Redesigning an antibody Fv against a Streptomyces cellulose binding domain-containing protein: a guess-then-check exercise

Target, cellulose binding domain-containing protein from Streptomyces: MTGLTAGTAYTFAVYARDAAGNRSPRSAPVNITTEDTPGGTCSVVHRATNEWPGGFQGEIVIRNTGTTAVNGWTLAFAFADGQTITNMWGGTPTQTGADVRVAAASYTAGIPAGGSVTVGFIGSKGATNTAPTAFTLNGGTCAAA
Starting antibody, heavy chain (HC) variable domain, then light chain (LC) variable domain: VH: QVQLQQPGTDLVKPGASVKLSCKASGYIYSSSQFHWVKQRPGQGLEWIGNIYLQYGETNQNEKFKNKATLTVDKSSSTAYMHLSSLTSEDSAVYYCAIYEFKNTYWGQGTTLTVSS VL: DIVMTQSQKFMSTSVGDRVSVTCKASQNVKSFVAWYQQKPGQSPKALIYSASYRYSGVPDRFTGSGSGTDFTLTISDVQSEDLTEYFCEQLYKFPYTFGGGTKLEIK

This is the structural model for those sequences.
Amino acid sequence: MTGLTAGTAYTFAVYARDAAGNRSPRSAPVNITTEDTPGGTCSVVHRATNEWPGGFQGEIVIRNTGTTAVNGWTLAFAFADGQTITNMWGGTPTQTGADVRVAAASYTAGIPAGGSVTVGFIGSKGATNTAPTAFTLNGGTCAAA
Amino acid sequence: QVQLQQPGTDLVKPGASVKLSCKASGYIYSSSQFHWVKQRPGQGLEWIGNIYLQYGETNQNEKFKNKATLTVDKSSSTAYMHLSSLTSEDSAVYYCAIYEFKNTYWGQGTTLTVSS
Amino acid sequence: DIVMTQSQKFMSTSVGDRVSVTCKASQNVKSFVAWYQQKPGQSPKALIYSASYRYSGVPDRFTGSGSGTDFTLTISDVQSEDLTEYFCEQLYKFPYTFGGGTKLEIK
Repeated sequence: MTGLTAGTAYTFAVYARDAAGNRSPRSAPVNITTEDTPGGTCSVVHRATNEWPGGFQGEIVIRNTGTTAVNGWTLAFAFADGQTITNMWGGTPTQTGADVRVAAASYTAGIPAGGSVTVGFIGSKGATNTAPTAFTLNGGTCAAA
Repeated sequence: QVQLQQPGTDLVKPGASVKLSCKASGYIYSSSQFHWVKQRPGQGLEWIGNIYLQYGETNQNEKFKNKATLTVDKSSSTAYMHLSSLTSEDSAVYYCAIYEFKNTYWGQGTTLTVSS
Repeated sequence: DIVMTQSQKFMSTSVGDRVSVTCKASQNVKSFVAWYQQKPGQSPKALIYSASYRYSGVPDRFTGSGSGTDFTLTISDVQSEDLTEYFCEQLYKFPYTFGGGTKLEIK
């Protein structure tokens, strides 16, 4: 049960498996509440909007899928193909190897309930430019777009 | 550039139902949300609810929970709002919107008239 | 629900004037207020987000200010096309709620 978001009430349908792996009919739903920041209240997309030899322009759209505003954020993700960030707007990047953390800029720090903010950047790359798909916002796991 | 297309008018009888549409064109993420807003003539704006394109999850204003049902068709990037048991109070312009950073996209609205 | 109140329904002004439209929230919405312009027969046009930041393409004469519960949209050097209706909206918490609107009219 990894990836659950703290402070969120969850409802699960539970299935049992016998020794042969057969799945039982659905059991009664189970409700649990976690203790960490909700990861299911954000959705993040990264895409390259322009590419050239050795570089690319990236766009990251951060969506607040919760019912209340986010006031201040840190985004985390990892590049798969050795990409690096050389310049960014909408946030301040800190990169260690493949791992990137982006602190909000003043004008992007507030994300309304159901709203979004956009971060843009220039990056370096080699032959491949796989977009990140796993993101956390304030420590909570975000849904892939 | 996202554009939201809504039919301009609809005329219906009291007690009937109607299904209003909002089609997004241009680039739209599967995580995008459609929001619906009601505006009666000479009156303010009321938020009805939102719906997420990817799985059809909704948040609704309690005021509208027995009036409006929100759905999406992911393959056509189209949101729908079903309004039931129509009365003259439901005569209004209904907007769909997508709230983005630096750009908020609004449909041109559907004017619904409920008339006997 | 958070109530957004625009106490003046109508305001008279002249081209070239400076006018301020106010909006009060029934509870603290921090800076999560947007301002919209709506011309007759048209959909709302977004002007301001997060209380004080202009949306793309919005002229510099539109300025938003405030935080917490008290918010202001100021129009400097009013143009003839600005003589229309303005709404505030809180986006802090669902349900979103709008002010009742303020209509600017020629003096």

The antibody sits on a patch of target strands and loops, with both chains taking part. HC covers the strand side. In the starting model, HC Y29 lies against target V45 and V61 and hydrogen-bonds to target R47 and E59, HC E100 forms a salt bridge with target R63, and HC F101 packs near target T108 and S116–T118. LC covers the loops: F32 meets target A69, N71 and G110–P112, while Y92, F94 and Y96 line target T67, A69 and A113.

No binding was ever tested in a laboratory; the structures and the effects on binding are all model predictions. Each variant below alters the working design, meaning the best one so far. Residues are numbered straight along each chain. Try to guess each answer before reading it.

What happens when CDR-H3 and CDR-L3 are altered together, with HC Y99→F + LC F94→R?
Prediction: this variant is far inferior by the score, so the working design stays as it was. LC F94 had paired backbone to backbone with target T67 and packed on target T67 and A113. LC R94 instead forms a salt bridge with target D99, and HC F99 now touches target T96, because the whole antibody settles in a different place. One likely reason is that a charged arginine suits this spot poorly, though the two changes can't be separated.

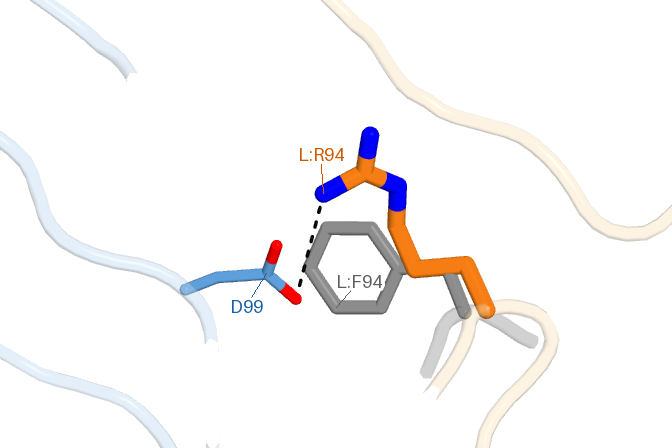
LC F94→R, with the old side chain gray, the new one orange and target D99 blue; the old antibody is laid onto the new pose. The close-ups each come from a single predicted structure, whose polar contacts are dashed; the description keeps to bonds found in a majority of the models.

What does HC Y99→R (CDR-H3) + LC K30→G (CDR-L1) do?
Prediction: the variant is predicted to bind better and becomes the working design. Neither old side chain did much: HC Y99 grazed target G114 and S116, LC K30 grazed target N71, and their replacements hold no steady contact. Nearby, HC Y29 and Y52 shift their packing toward target E59 and R63. The contacts don't really explain the gain.

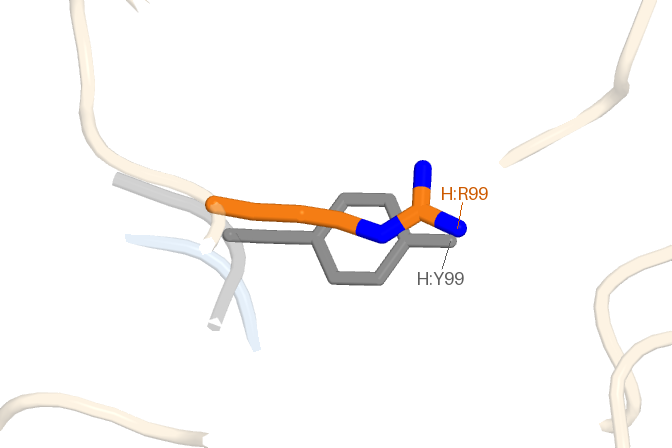
HC Y99→R, with no target residue close enough to be drawn.

Can CDR-H1 and CDR-L3 take more polar side chains, as HC Y27→D + LC F94→Q?
Prediction: no, by a wide margin; the variant is predicted to bind far worse and is dropped. HC Y27 had hydrogen-bonded to target R47, and HC D27 replaces that with a salt bridge. LC Q94 keeps the backbone pairing with target T67 but loses the packing on target A113 and G114. Perhaps the lost aromatic surface costs more than the new charge pair brings.

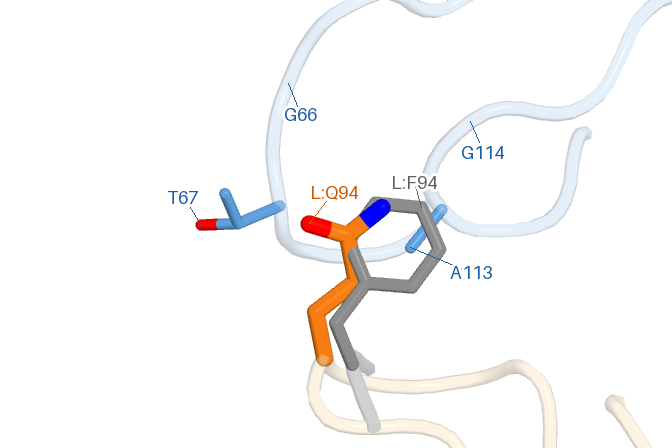
LC F94→Q beside target G66, T67, A113 and G114.

What if two CDR-H1 tyrosines lose their hydroxyls and a CDR-H3 lysine is swapped, as HC Y27→I + HC Y29→F + HC K102→R?
Prediction: inferior by the score, so nothing is carried forward. HC I27 loses the hydrogen bond to target R47. HC F29 still packs on target E59 but no longer hydrogen-bonds to it. Position 102 has no steady contact before or after. The likely cost is lost polar contact with charged target residues, though the pose also shifts and the three changes came together.

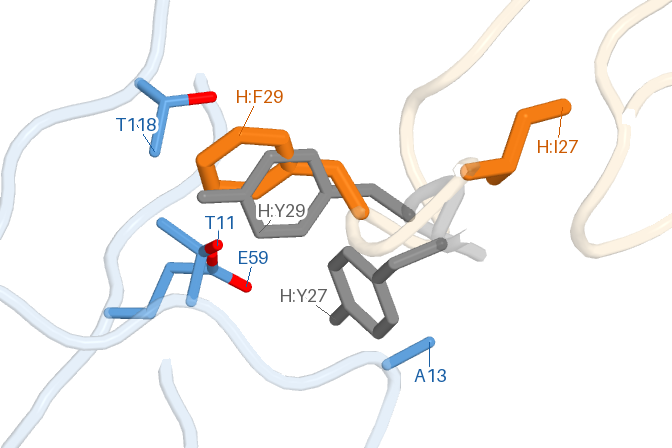
HC Y29→F and HC Y27→I near target T11, A13, E59 and T118, with the old antibody laid onto the new pose.

How does HC S30→T + HC Q33→N (CDR-H1) + HC K102→F (CDR-H3) fare?
Prediction: superior by the score, and all three changes enter the working design. HC T30 now packs on target A145, where HC S30 had no steady contact. HC N33 keeps the side-chain hydrogen bond to the backbone of target G114 that HC Q33 made. HC F102 packs on target T118, which HC K102 did not reach. The added nonpolar contact probably helps, but no single change can claim the credit.

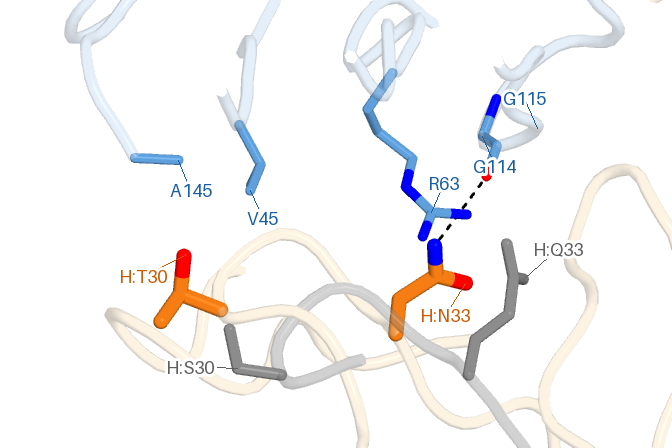
HC Q33→N and HC S30→T near target V45, R63, G114, G115 and A145.

Would a larger aromatic in CDR-H2 and a smaller side chain in CDR-L1 help, as HC Y52→W + LC F32→L?
Prediction: this pair is predicted to bind far worse, and the working design is unchanged. HC Y52 packed on target R63 and T65; HC W52 leaves T65 and spreads over target R63 and G114–S116. LC L32 loses target N71 and I111. The pose shifts, and HC Y29 gives up its hydrogen bond to target E59. Tryptophan's extra bulk may be what disturbs the fit, but leucine's part is unknown.

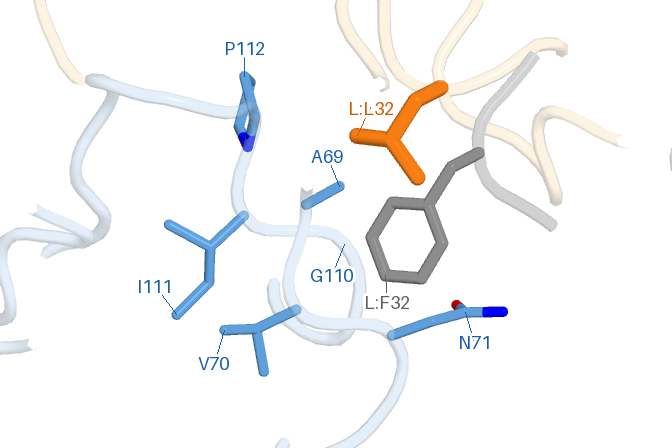
LC F32→L among target A69, V70, N71, G110, I111 and P112.

What follows from HC Q54→G (CDR-H2) + HC E100→Q + HC N103→D (both CDR-H3)?
Prediction: the score drops a long way, and the variant is set aside. HC E100 held a salt bridge with target R63 and a hydrogen bond to target S116; HC Q100 holds neither. HC Q54 only grazed target A144 and A145, and HC N103 had no steady contact. Glutamine has no charge to offer an arginine, which is the likeliest reason, although all three changes were made at once.

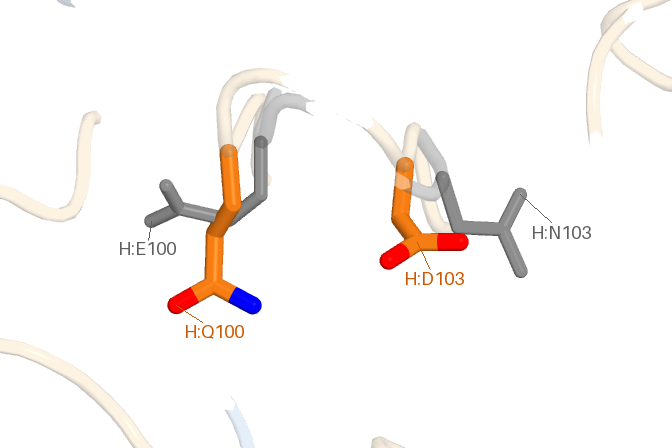
HC E100→Q and HC N103→D, with no target residue close enough to be drawn and the old antibody laid onto the new pose.

Can HC S31→G (CDR-H1) + LC Y49→Q (framework) + LC Y55→F (CDR-L2) be tolerated?
Prediction: apparently not; this variant is far inferior by the score. HC S31 packed on target R63 and hydrogen-bonded to it through its backbone, while HC G31 only grazes it. LC Y49 lightly touched target Y107 and LC Y55 touched nothing steadily. HC Y27 and Y29 also lose contacts as the pose shifts. Glycine's missing side chain may loosen this loop's hold, but the trio can't be untangled.

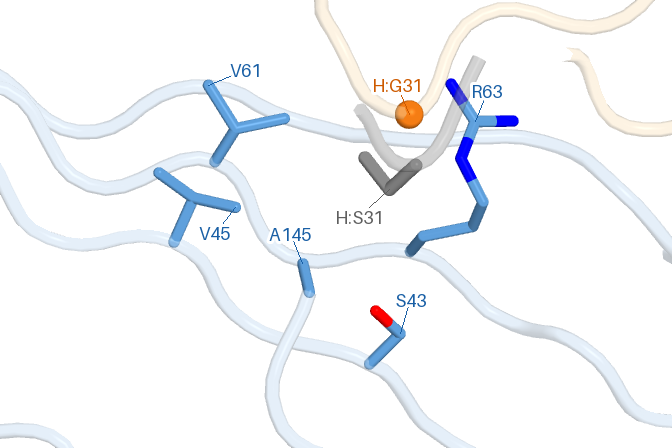
HC S31→G near target S43, V45, V61, R63 and A145.

Does it matter if the light chain changes by LC S56→A (CDR-L2) + LC K93→Q (CDR-L3)?
Prediction: hardly; the score is about level, and the working design is kept. LC K93 and LC Q93 both pack on target T68, and position 56 has no steady contact either way. The lysine's charge seems to add little here.

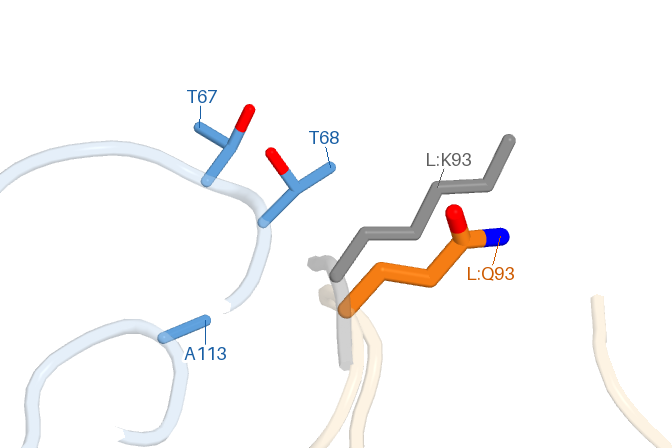
LC K93→Q near target T67, T68 and A113.

What does HC S32→R (CDR-H1) + HC Y52→V (CDR-H2) bring?
Prediction: a much weaker binder is expected, so neither change is kept. HC Y52's packing on target R63 and T65 shrinks to a graze of R63 by HC V52. HC R32 finds no steady contact, and HC Y29 loses target V45 and V61 as the pose shifts. Valine is probably too small to replace the tyrosine, and a second arginine near target R63 may add repulsion.

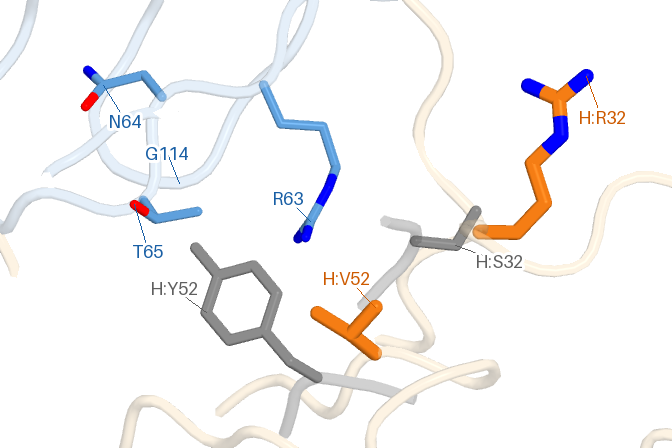
HC Y52→V and HC S32→R near target R63, N64, T65 and G114.

What if two CDR positions change again, as HC N33→Q + HC F102→K?
Prediction: the pair is predicted to bind worse, and the working design holds. HC Q33 keeps the hydrogen bond to the backbone of target G114, but HC K102 loses the packing on target T118. HC E100 and F101 also lose their hydrogen bonds to target S116. The missing phenyl ring is the more visible loss, though the variant doesn't isolate it.

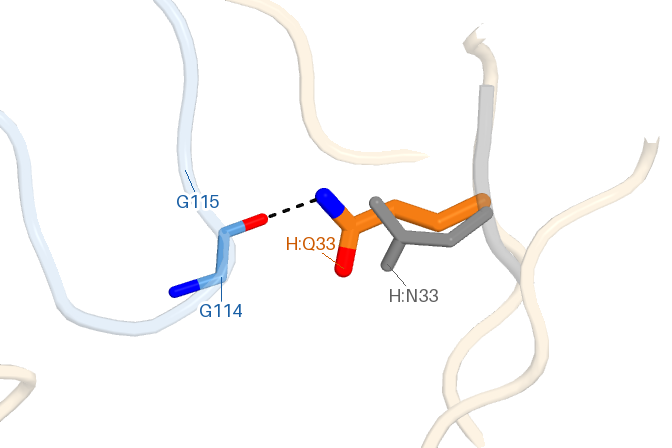
HC N33→Q near target G114 and G115, with the old antibody laid onto the new pose.

How do three light-chain changes, LC Y53→F (CDR-L2) + LC F94→Y + LC Y96→V (both CDR-L3), work out?
Prediction: inferior by the score, and not adopted. LC F53 still packs on target Y107. LC Y94 keeps every contact of LC F94 and adds a hydrogen bond to the backbone of target G114. LC V96, however, loses both the packing on target A113 and the hydrogen bond to its backbone. Valine can't make that side-chain hydrogen bond, which plausibly outweighs the gain at 94.

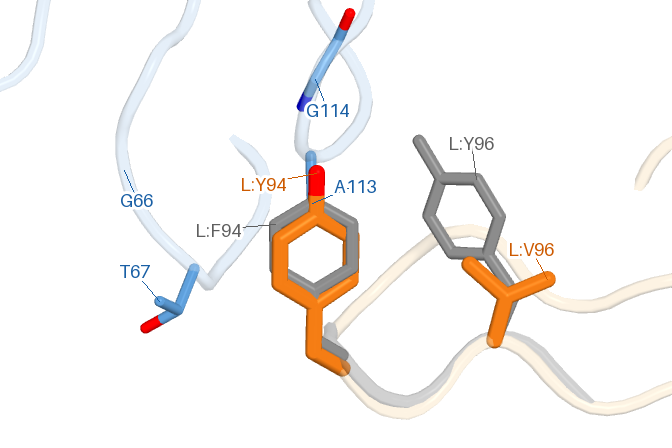
LC F94→Y and LC Y96→V near target G66, T67, A113 and G114, with the old antibody laid onto the new pose.

Would HC Y29→L + HC T30→L (CDR-H1) + HC R99→D (CDR-H3) improve matters?
Prediction: no, the variant is predicted to bind worse. HC D99 does gain a salt bridge with target R63. Yet HC L29 keeps only target V61, losing target V45 and E59, and HC L30 no longer packs on target A145. HC E100 also loses its hydrogen bond to target S116. Leucine lacks the tyrosine's ring and hydroxyl, a likely part of the loss.

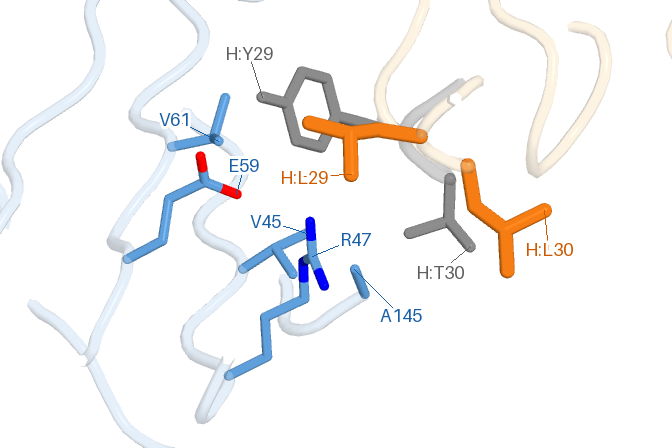
HC Y29→L and HC T30→L near target V45, R47, E59, V61 and A145.

And if the same tyrosine shrinks further, as HC Y29→S + LC Y49→W?
Prediction: far worse binding is expected, and the working design stands. HC S29 has no steady contact where HC Y29 met target V45, E59 and V61. LC position 49 grazes target Y107 before and after. The pose shifts, and HC E100 loses its salt bridge with target R63. Serine is probably too small to fill the tyrosine's place.

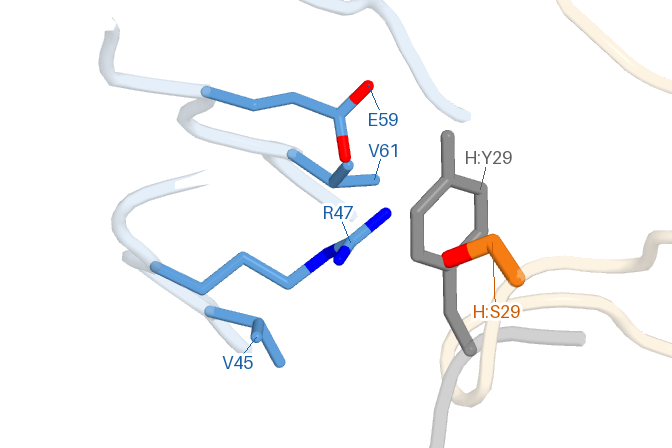
HC Y29→S near target V45, R47, E59 and V61.

What happens with HC S31→T (CDR-H1) + HC R99→P (CDR-H3) + LC G30→K (CDR-L1)?
Prediction: superior by the score, and this becomes the working design. HC T31 keeps the contacts with target R63 and adds packing on target A145. HC P99 keeps the backbone hydrogen bond to target R63, and LC K30, the starting residue restored, grazes target N71. HC Y52 gains a hydrogen bond to the backbone of target N64, while HC Y29 loses target V45. Threonine's extra methyl may help, but the credit is shared.

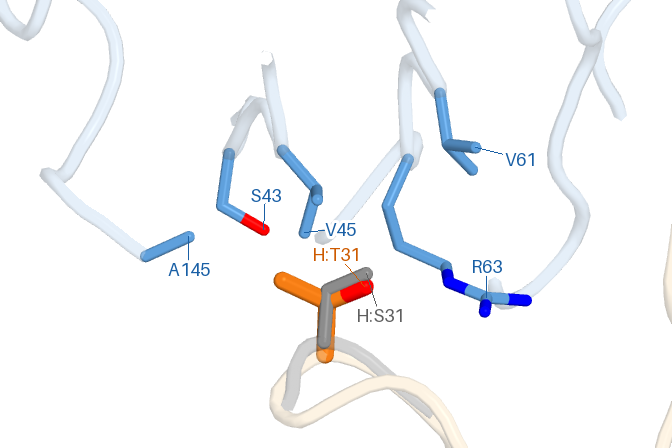
HC S31→T near target S43, V45, V61, R63 and A145.

Finally, can HC Y52→K (CDR-H2) + LC Y49→W (framework) + LC Y96→R (CDR-L3) be absorbed?
Prediction: no; it is far inferior by the score, and the model can't place the antibody reliably, so its new contacts can't be read. What is at stake is clear from the working design: HC Y52 on target N64, R63 and T65, LC Y49 on target Y107, and LC Y96 on target A113. Adding positive charge beside target R63 is a plausible problem, but not a proven one.

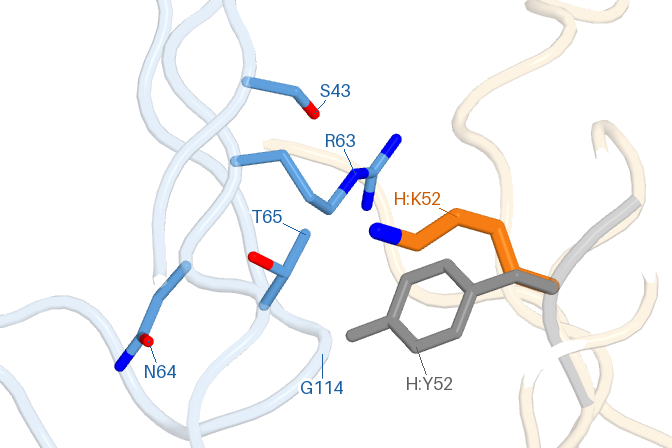
HC Y52→K near target S43, R63, N64, T65 and G114, with the variant laid onto the earlier design's pose.

The best design overall is therefore the one with HC T31, HC P99 and LC K30. It is predicted to bind far better than the start, from which it differs only in HC: S30→T, S31→T, Q33→N, Y99→P and K102→F.
Best design, HC then LC: VH: QVQLQQPGTDLVKPGASVKLSCKASGYIYTTSNFHWVKQRPGQGLEWIGNIYLQYGETNQNEKFKNKATLTVDKSSSTAYMHLSSLTSEDSAVYYCAIPEFFNTYWGQGTTLTVSS VL: DIVMTQSQKFMSTSVGDRVSVTCKASQNVKSFVAWYQQKPGQSPKALIYSASYRYSGVPDRFTGSGSGTDFTLTISDVQSEDLTEYFCEQLYKFPYTFGGGTKLEIK

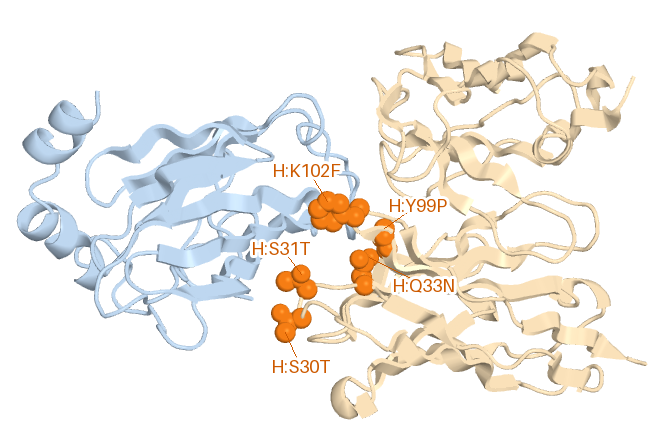
The whole complex, target pale blue and antibody pale orange, with side chains that differ from the start as orange spheres.

What does this target want from a binder? The predictions favor an acid at HC 100, facing target R63, and tyrosines at HC 27, 29 and 52. Every replacement tried at those positions scored worse, though always alongside other changes. HC 30 and 31 do well with small threonines that reach target A145, HC 33 with a side chain that can hydrogen-bond to the backbone of target G114, and HC 102 with an aromatic against target T118. HC 99 is less clear: arginine and proline each arrived in improved variants, phenylalanine and aspartate in poorer ones.

On LC, the predictions favor keeping F94 against target T67 and A113, and Y96 for its hydrogen bond to the backbone of target A113. LC F32 also looks worth keeping, on thinner evidence. LC 93 seems tolerant. What to avoid is extra positive charge near target R63, small side chains in place of the key tyrosines, and trust in a new salt bridge alone: three variants gained one through a changed residue and still scored worse.